A glutamate on a strand, surrounded by loops and a short helix, marks the binding site on this target, a lipocalin-like domain-containing protein from Cytophagales. The binder is a nanobody, numbered sequentially along its chain, as is the target. All structures and binding outcomes here are computed predictions, with none measured in an assay.

Target sequence: MKKTVLYLSIALALVFAQACNKGNNDPGPQGSTTNPTLLKTWKASAVLEGNLDITSEFSNYRITFSESGSNKTFILVDRQGVSTTGTWSISTDETKITLDVTGGATISLAGVSIGTNQLKYTADEVGKTGQVTLSFTLVPA

Starting nanobody: QVQLVESGGGLVQAGGSLRLSCAASGFSISGGFAAWYRQAPGKEREWVAAISSSGDTTKYADSVKGRFTISRDNAKNTVYLQMNSLKPEDTAVYYCYVYAGKDYWGQGTQVTVSA

Co-folded model of the target and the binder:
């Protein structure tokens, strides 16, 4: 009985630890799921249209993610240098970011990958909804 | 009918010029990049030139750089290849390609450059 209980406790602890890591959703100011690595200004390092490198068209491109309390805000500077602002949200698995533009538009960033020195995502070209999907590789500005 | 149709090929003497056109029907080219490829007899198809959907970025294979110019007219739904200073080595079937949500290929146009 003692050896069986210890074995079951170890197996349950591993399963519980995995479930806790995925299922932990304790809300709170410090308990936010926001990856702090994201909270900076990013510039384009590579932009692809299919397999065509169009990075030179994006020298002005910037995206800034900020968080103050419960406020998640962004500033997006498009390739023409035009600024768009609003709020952002992120999926639990950090693979999708939604930008809710002030004034009603929604911009979806898919395939999100957040690293210390690199942010990757795919998004539609600004001003061409659903027509052209671009692949972005960004670095800290 | 969804298709790309190339035109403007033909026989030309070395040093001459040709302009290829690629007209799209049944879809819009404005949503994607365009390219030209070529295939000489007994060789693999090779990339020649590409142009972004905006027209602001152009790329060329080293063998044609400075001699060929890719362009597009989105209002006419057409892609162009201006070929100057043609060489016998440029002899090939030229294919138009557009990526606009999926791959579109033309049937090709023959370019023959005589010595």
């Amino acid at each position: 009985m003692k050896k069986t209980v210890l074995y079951l406790s170890i197996a349950l602890a591993l399963v519980f630890a995995q479930a806790c890591n995925k299922g932990n959703n304790d809300p709170g100011p410090q308990g936010s799921t926001t990856n702090p690595t994201l909270l900076k200004t990013w510039k384009a390092s590579a932009v692809l249209e299919g397999n065509l490198d169009i990075t030179s068209e994006f020298s002005n491109y910037r995206i800034t993610f900020s968080e103050s309390g419960s406020n998640k805000t962004f500033i997006l500077v498009d390739r023409q240098g035009v600024s768009t602002t609003g709020t952002w949200s992120i999926s639990t698995d950090e693979t999708k970011i939604t930008l809710d533009v002030t004034g009603g538009a929604t911009i979806s960033l898919a395939g999100v990958s957040i690293g210390t020195n690199q942010l990757k995502y795919t998004a539609d070209e600004v001003g061409k909804t659903g027509q052209v999907t671009l692949s972005f590789t960004l670095v800290p500005a | 009918q969804v298709q790309l149709v190339e035109s403007g090929g033909g026989l030309v003497q070395a040093g001459g010029s040709l302009r290829l056109s690629c007209a799209a029907s049944g879809f819009s080219i404005s949503g994607g990049f365009a390219a030209w490829y070529r295939q000489a007899p007994g060789k693999e198809r090779e990339w020649v030139a590409a142009i972004s959907s905006s027209g602001d970025t152009t790329k060329y294979a080293d063998s044609v750089k400075g001699r060929f110019t890719i362009s597009r007219d989105n209002a006419k739904n057409t892609v162009y290849l201006q070929m100057n200073s043609l060489k016998p080595e440029d002899t090939a079937v030229y294919y138009c390609y557009v990526y606009a949500g999926k791959d579109y290929w033309g049937q090709g146009t023959q370019v023959t450059v005589s010595a």

Initially, the binder's Phe33 in CDR1 rests against target Glu49, Gly50 and Leu52. In CDR2, Ser53 hydrogen-bonds to target Glu49, while Ser52, Ser54 and Thr57 hydrogen-bond to the target's helical Glu57. Each step alters the current lead, the best design so far, and is compared with it.

## Step 1

Problem: Classify the predicted effect of S53A on binding as increased, decreased or unchanged.

Solution: Greatly decreased. Binder Ser53 hydrogen-bonds to target Glu49 through both backbone and side chain. Alanine lacks the hydroxyl and offers little surface in exchange, which may explain why no reliable pose emerges. The starting design stays.

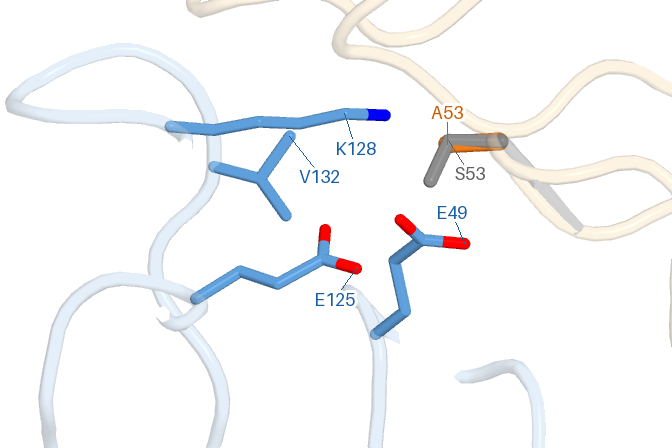
S53A overlaid on the earlier pose near target Glu49 and Lys128, with the old side chain gray, the new one orange and target residues blue. These views use one predicted model apiece and draw its polar contacts as dashes; the text goes by what most predictions agree on, which may be fewer bonds.

## Step 2

Problem: Would F33T+D56R be preferred over the current lead for engaging the target?

Solution: Yes, it is predicted to bind far better, and it becomes the lead. Binder Thr33 trades the ring's packing for a hydrogen bond to target Glu49. In CDR2, Arg56 removes an acid from beside target Glu57, plausibly relieving repulsion, although it approaches the target's positive Arg79. The pose shifts, and binder Gly101 gains a backbone hydrogen bond with target Gln131. Neither substitution can be credited alone.

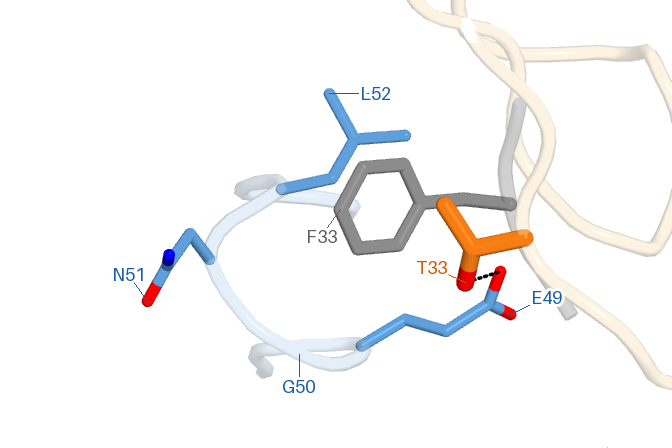
F33T beside target Glu49, Gly50 and Leu52.

## Step 3

Problem: What happens to binding when the binder carries T57I?

Solution: Predicted binding deteriorates sharply, so the lead stays. Binder Thr57 touches target Leu52 and Ile54 and hydrogen-bonds to Glu57 through backbone and side chain. Isoleucine yields no dependable pose, suggesting that extra hydrophobic bulk cannot replace the hydroxyl.

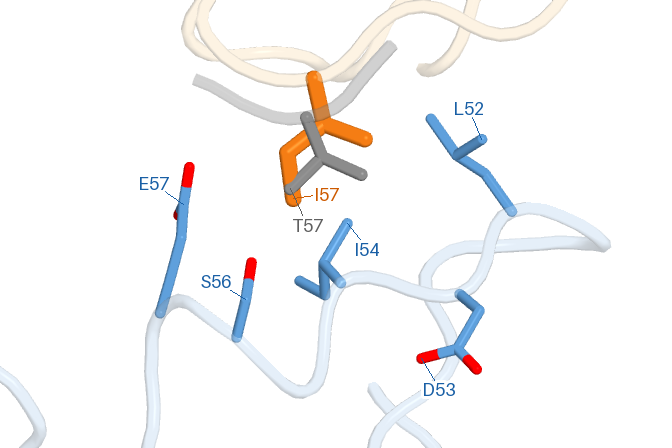
T57I near target Leu52, Ile54 and Glu57.

## Step 4

Problem: Is the A100D variant a weaker or stronger partner for the target?

Solution: Stronger, the prediction indicates, and it is carried forward. In CDR3, Ala100 only grazes target Gln131, whereas Asp100 lies against target Gly130. Binder Gly101 loses its backbone bond, but Gly31 gains one with target Val132, and Tyr99 settles against target Gly50 and Val132. The benefit seems to come from this rearrangement, since the aspartate forms no salt bridge.

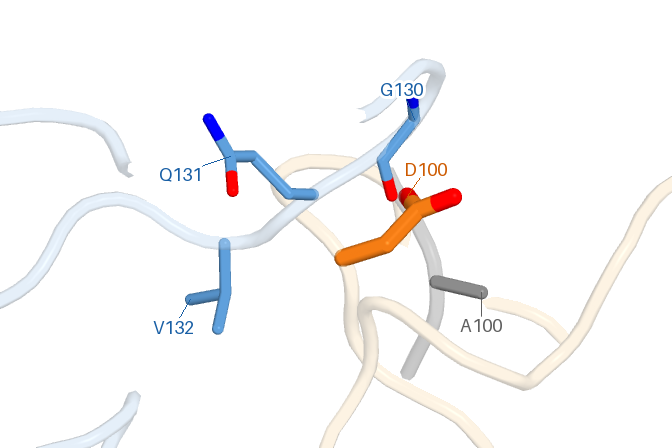
A100D beside target Gly130, Gln131 and Val132.

## Step 5

Problem: Does G31L impair binding to the target?

Solution: Yes, predicted binding is impaired, and the lead is retained. In CDR1, Leu31 touches target Gly130, but both the Gly31 backbone bond and the Tyr99 contact with target Val132 disappear. A side chain here probably keeps the two backbones apart.

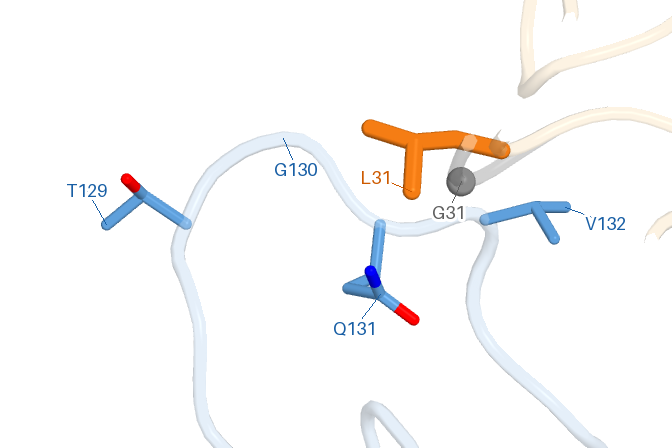
G31L near target Gly130 and Val132.

## Step 6

Problem: Does binding get worse or better with G31Q+R56Y+D100E?

Solution: Much worse, by prediction, so all three are dropped. Binder Gln31 hydrogen-bonds to the backbone of target Thr129 and contacts Gly130 through Val132, but forfeits the Val132 backbone bond. Tyr56 still touches target Glu57, without the salt bridge that Arg56 makes in the current lead. Binder Glu100 finds no stable partner, and Tyr99 leaves target Val132. Any of these losses could contribute.

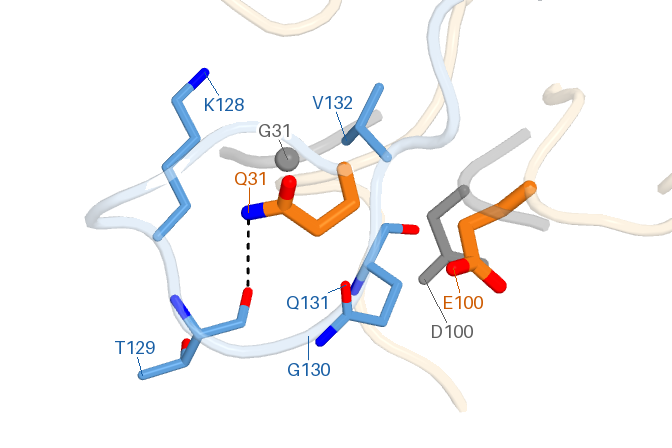
G31Q+D100E beside the target stretch from Lys128 to Val132.

## Step 7

Problem: Classify the predicted effect of T33V on binding as increased, decreased or unchanged.

Solution: Essentially unchanged, and the lead keeps threonine. Binder Thr33 hydrogen-bonds to the backbone and side chain of target Glu49 and touches Leu52. The similarly shaped valine simply rests against both residues, so packing can apparently substitute for those bonds.

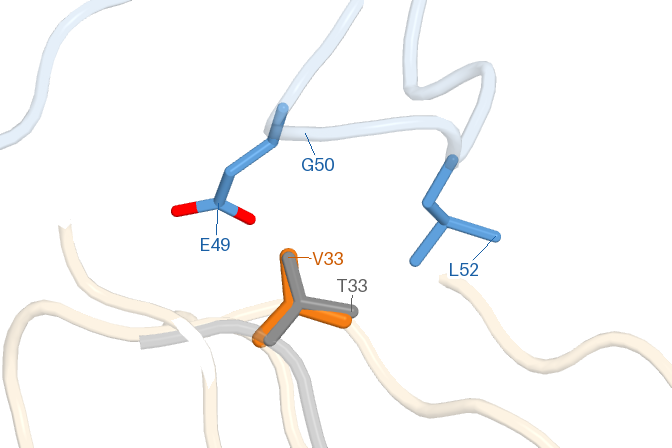
T33V beside target Glu49 and Leu52.

## Step 8

Problem: Would S52N be preferred over the current lead?

Solution: No, the lead is predicted to bind better and stays. Binder Asn52 preserves serine's hydrogen bond to target Glu57, adds one to Glu49 and touches Ile54. However, binder Thr33 exchanges its Glu49 bonds for packing, and Gly31 loses its bond to target Val132. The larger side chain seems to unsettle CDR1.

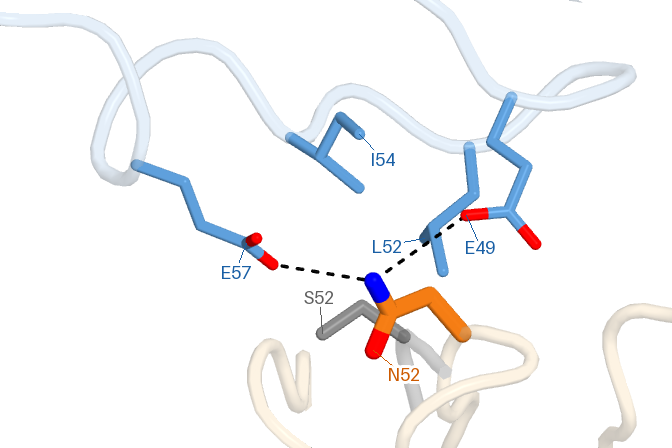
S52N among target Glu49, Ile54 and Glu57.

## Step 9

Problem: What happens to binding with S52N+R56K+D100S?

Solution: Predicted binding falls steeply, and the variant is discarded. In the lead, binder Ser52 and Arg56 engage target Glu57, and Asp100 meets target Gly130. The variant has no trustworthy pose to compare. S52N is unfavorable alone, so lysine and serine cannot be judged separately.

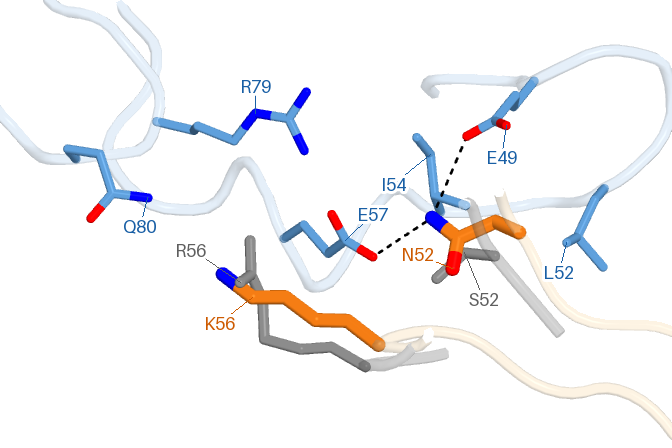
S52N+R56K near target Glu49, Glu57 and Arg79.

## Step 10

Problem: Is R56N+Y99I a weaker or stronger partner?

Solution: Much weaker, the prediction suggests, leaving the lead in place. Neutral Asn56 touches target Glu57 but cannot form arginine's salt bridge. Binder Ile99 makes no lasting contact where tyrosine reaches target Gly50 and Val132. Lost charge, lost reach or both may be responsible.

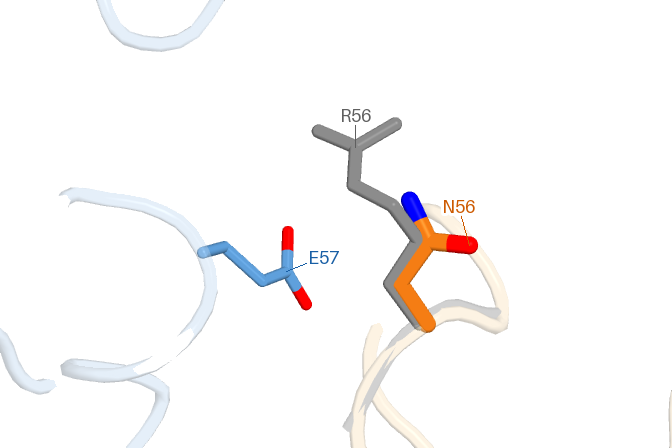
R56N beside target Glu57, with the old binder overlaid on the new pose.

## Step 11

Problem: Does G31K+I51V+S53D impair binding?

Solution: Yes, severely in the prediction, so none is kept. Binder Lys31 only brushes target Thr129 and Val132, losing glycine's backbone bond, though binder Asp100 gains one with Val132. Val51 in CDR2, like isoleucine before it, makes only marginal contact. Binder Asp53 retains the backbone bond to target Glu49 and forms salt bridges with Arg79 and Lys128, but sits near the target's Glu49, Glu57 and Glu125. Repulsion from these acids may offset the new bridges.

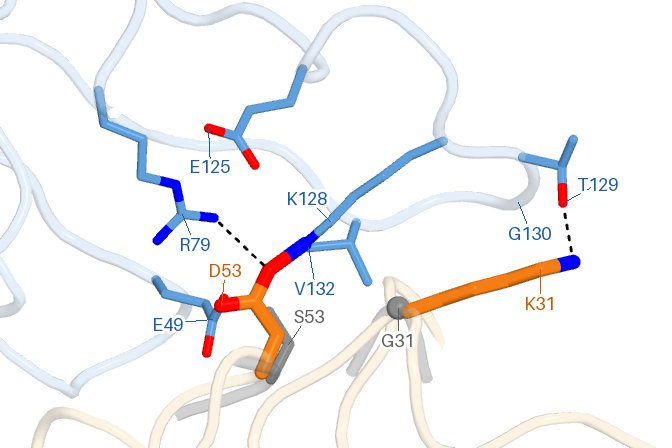
S53D+G31K near target Glu49, Arg79, Glu125, Lys128 and Val132.

## Step 12

Problem: Does binding get worse or better with T33H+T57H?

Solution: It is expected to get far worse, and the lead stands. Binder Thr33 and Thr57 hydrogen-bond to target Glu49 and Glu57, respectively. Histidine rings may be unable to reproduce that close geometry, but without a credible pose the cause remains uncertain.

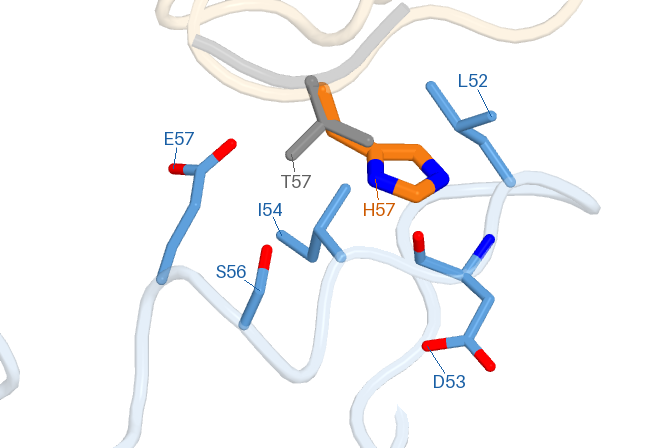
T57H overlaid on the earlier pose near target Ile54 and Glu57.

## Step 13

Problem: Classify the predicted effect of T33R on binding as increased, decreased or unchanged.

Solution: Greatly decreased, so threonine stays. Arginine could in principle pair with target Glu49, yet no convincing pose results. Its long, charged side chain probably fits poorly where threonine bonds to Glu49 and nestles against target Leu52.

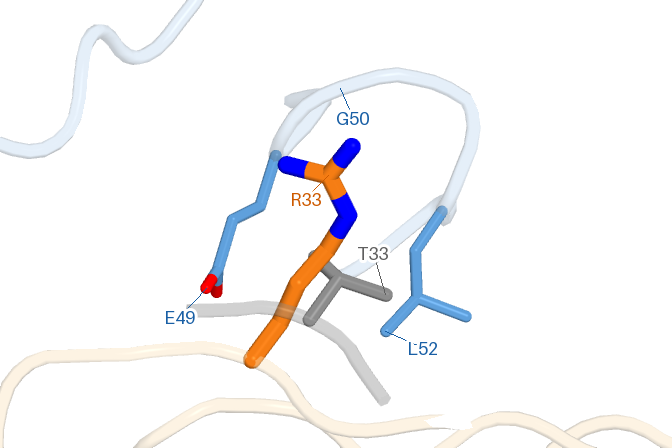
T33R near target Glu49, Gly50 and Leu52.

## Step 14

Problem: Would S30L+T33F+S53I be preferred over the current lead?

Solution: Yes, it is predicted to bind better and takes over as lead. In CDR1, Leu30 skims target Gln131 where serine skimmed Lys128. Binder Phe33 returns, replacing threonine's hydrogen bonds with packing on target Glu49, Gly50 and Leu52. Binder Ile53 loses serine's side-chain bond but keeps the backbone bond to Glu49 and lies against Glu49 and Gln131. It may supply the surface that alanine lacks in step 1, though no single substitution is isolated.

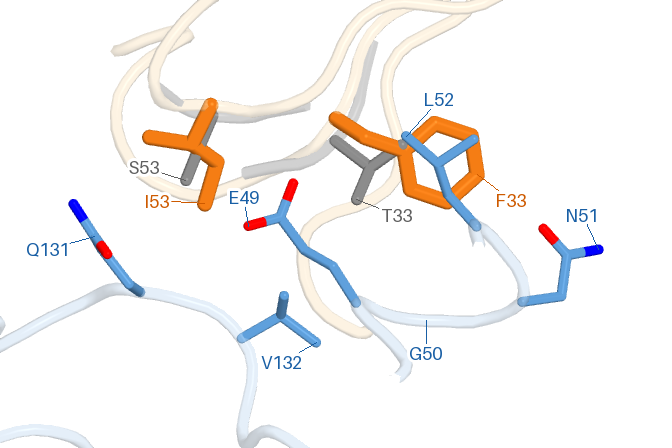
T33F+S53I beside target Glu49, Gly50, Leu52 and Gln131.

## Step 15

Problem: What happens to binding with L30I+G31D+S52N?

Solution: Predicted binding deteriorates greatly, and the lead is unchanged. No reliable pose emerges. Binder Leu30 contributes little contact, so the likelier causes are replacing Gly31, which bonds to target Val132, and Ser52, which bonds to target Glu57.

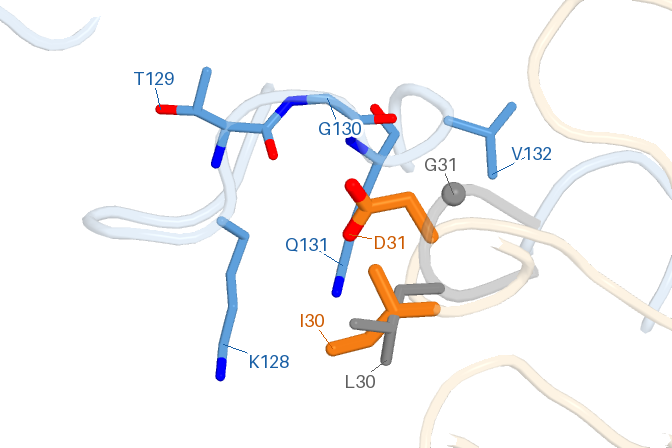
G31D+L30I overlaid on the earlier pose near target Lys128 through Val132.

## Step 16

Problem: Is G31W+F33V a weaker or stronger partner?

Solution: Much weaker, as modelled, and it is set aside. Binder Trp31 leans on target Gln131 but loses the Val132 backbone bond. Val33 keeps contact with target Glu49 and Leu52 but not Gly50. The pose shifts, and binder Ile53 leaves Gln131. Valine is tolerated in step 7, albeit in another background, making tryptophan the likelier cause.

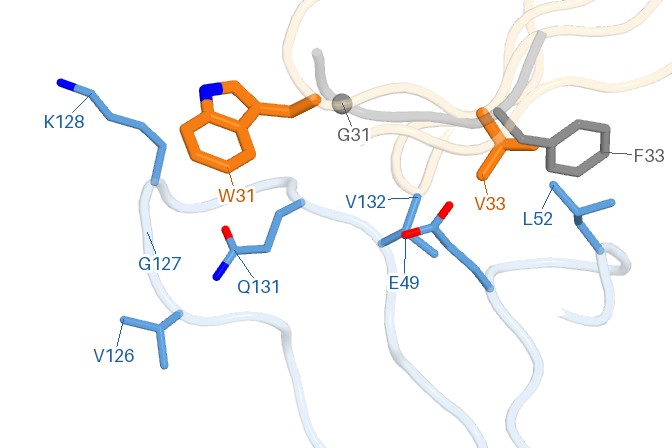
G31W+F33V near target Glu49, Leu52, Gln131 and Val132.

## What the target wants

The best design comes from step 14 and carries S30L+S53I+D56R+A100D relative to the start. It is predicted to bind far better than the starting nanobody, with a confidently modelled interface.

Final nanobody: QVQLVESGGGLVQAGGSLRLSCAASGFSILGGFAAWYRQAPGKEREWVAAISISGRTTKYADSVKGRFTISRDNAKNTVYLQMNSLKPEDTAVYYCYVYDGKDYWGQGTQVTVSA

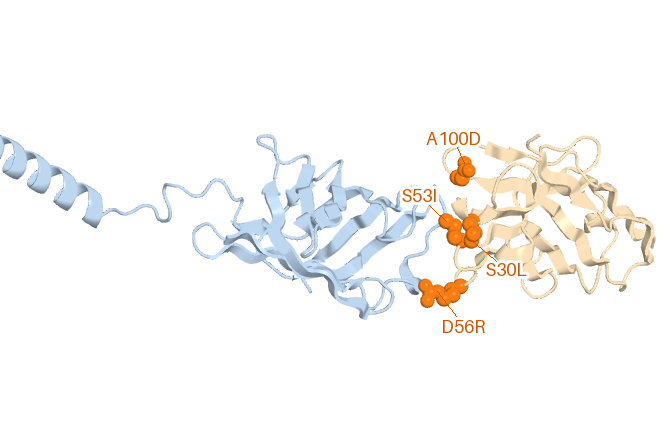
The final complex, with the target pale blue, the binder pale orange and side chains that differ from the start as orange spheres.

Around target Glu57, the predictions favor small hydroxyl-bearing side chains at binder Ser52, Ser54 and Thr57, with Arg56 supplying a salt bridge. Near target Glu49 and Leu52, binder position 33 accepts phenylalanine, threonine or valine. Position 53 works with serine or isoleucine, both keeping a backbone bond to Glu49. At the target loop bearing Val132, the favored arrangement is binder Gly31 for backbone pairing, Tyr99 for packing and Asp100 alongside.

The predictions argue against alanine at binder position 53, arginine at 33, asparagine at 52 and isoleucine at 57. Side chains at 31 are also best avoided, since every variant carrying one fares worse, even when it makes new contacts.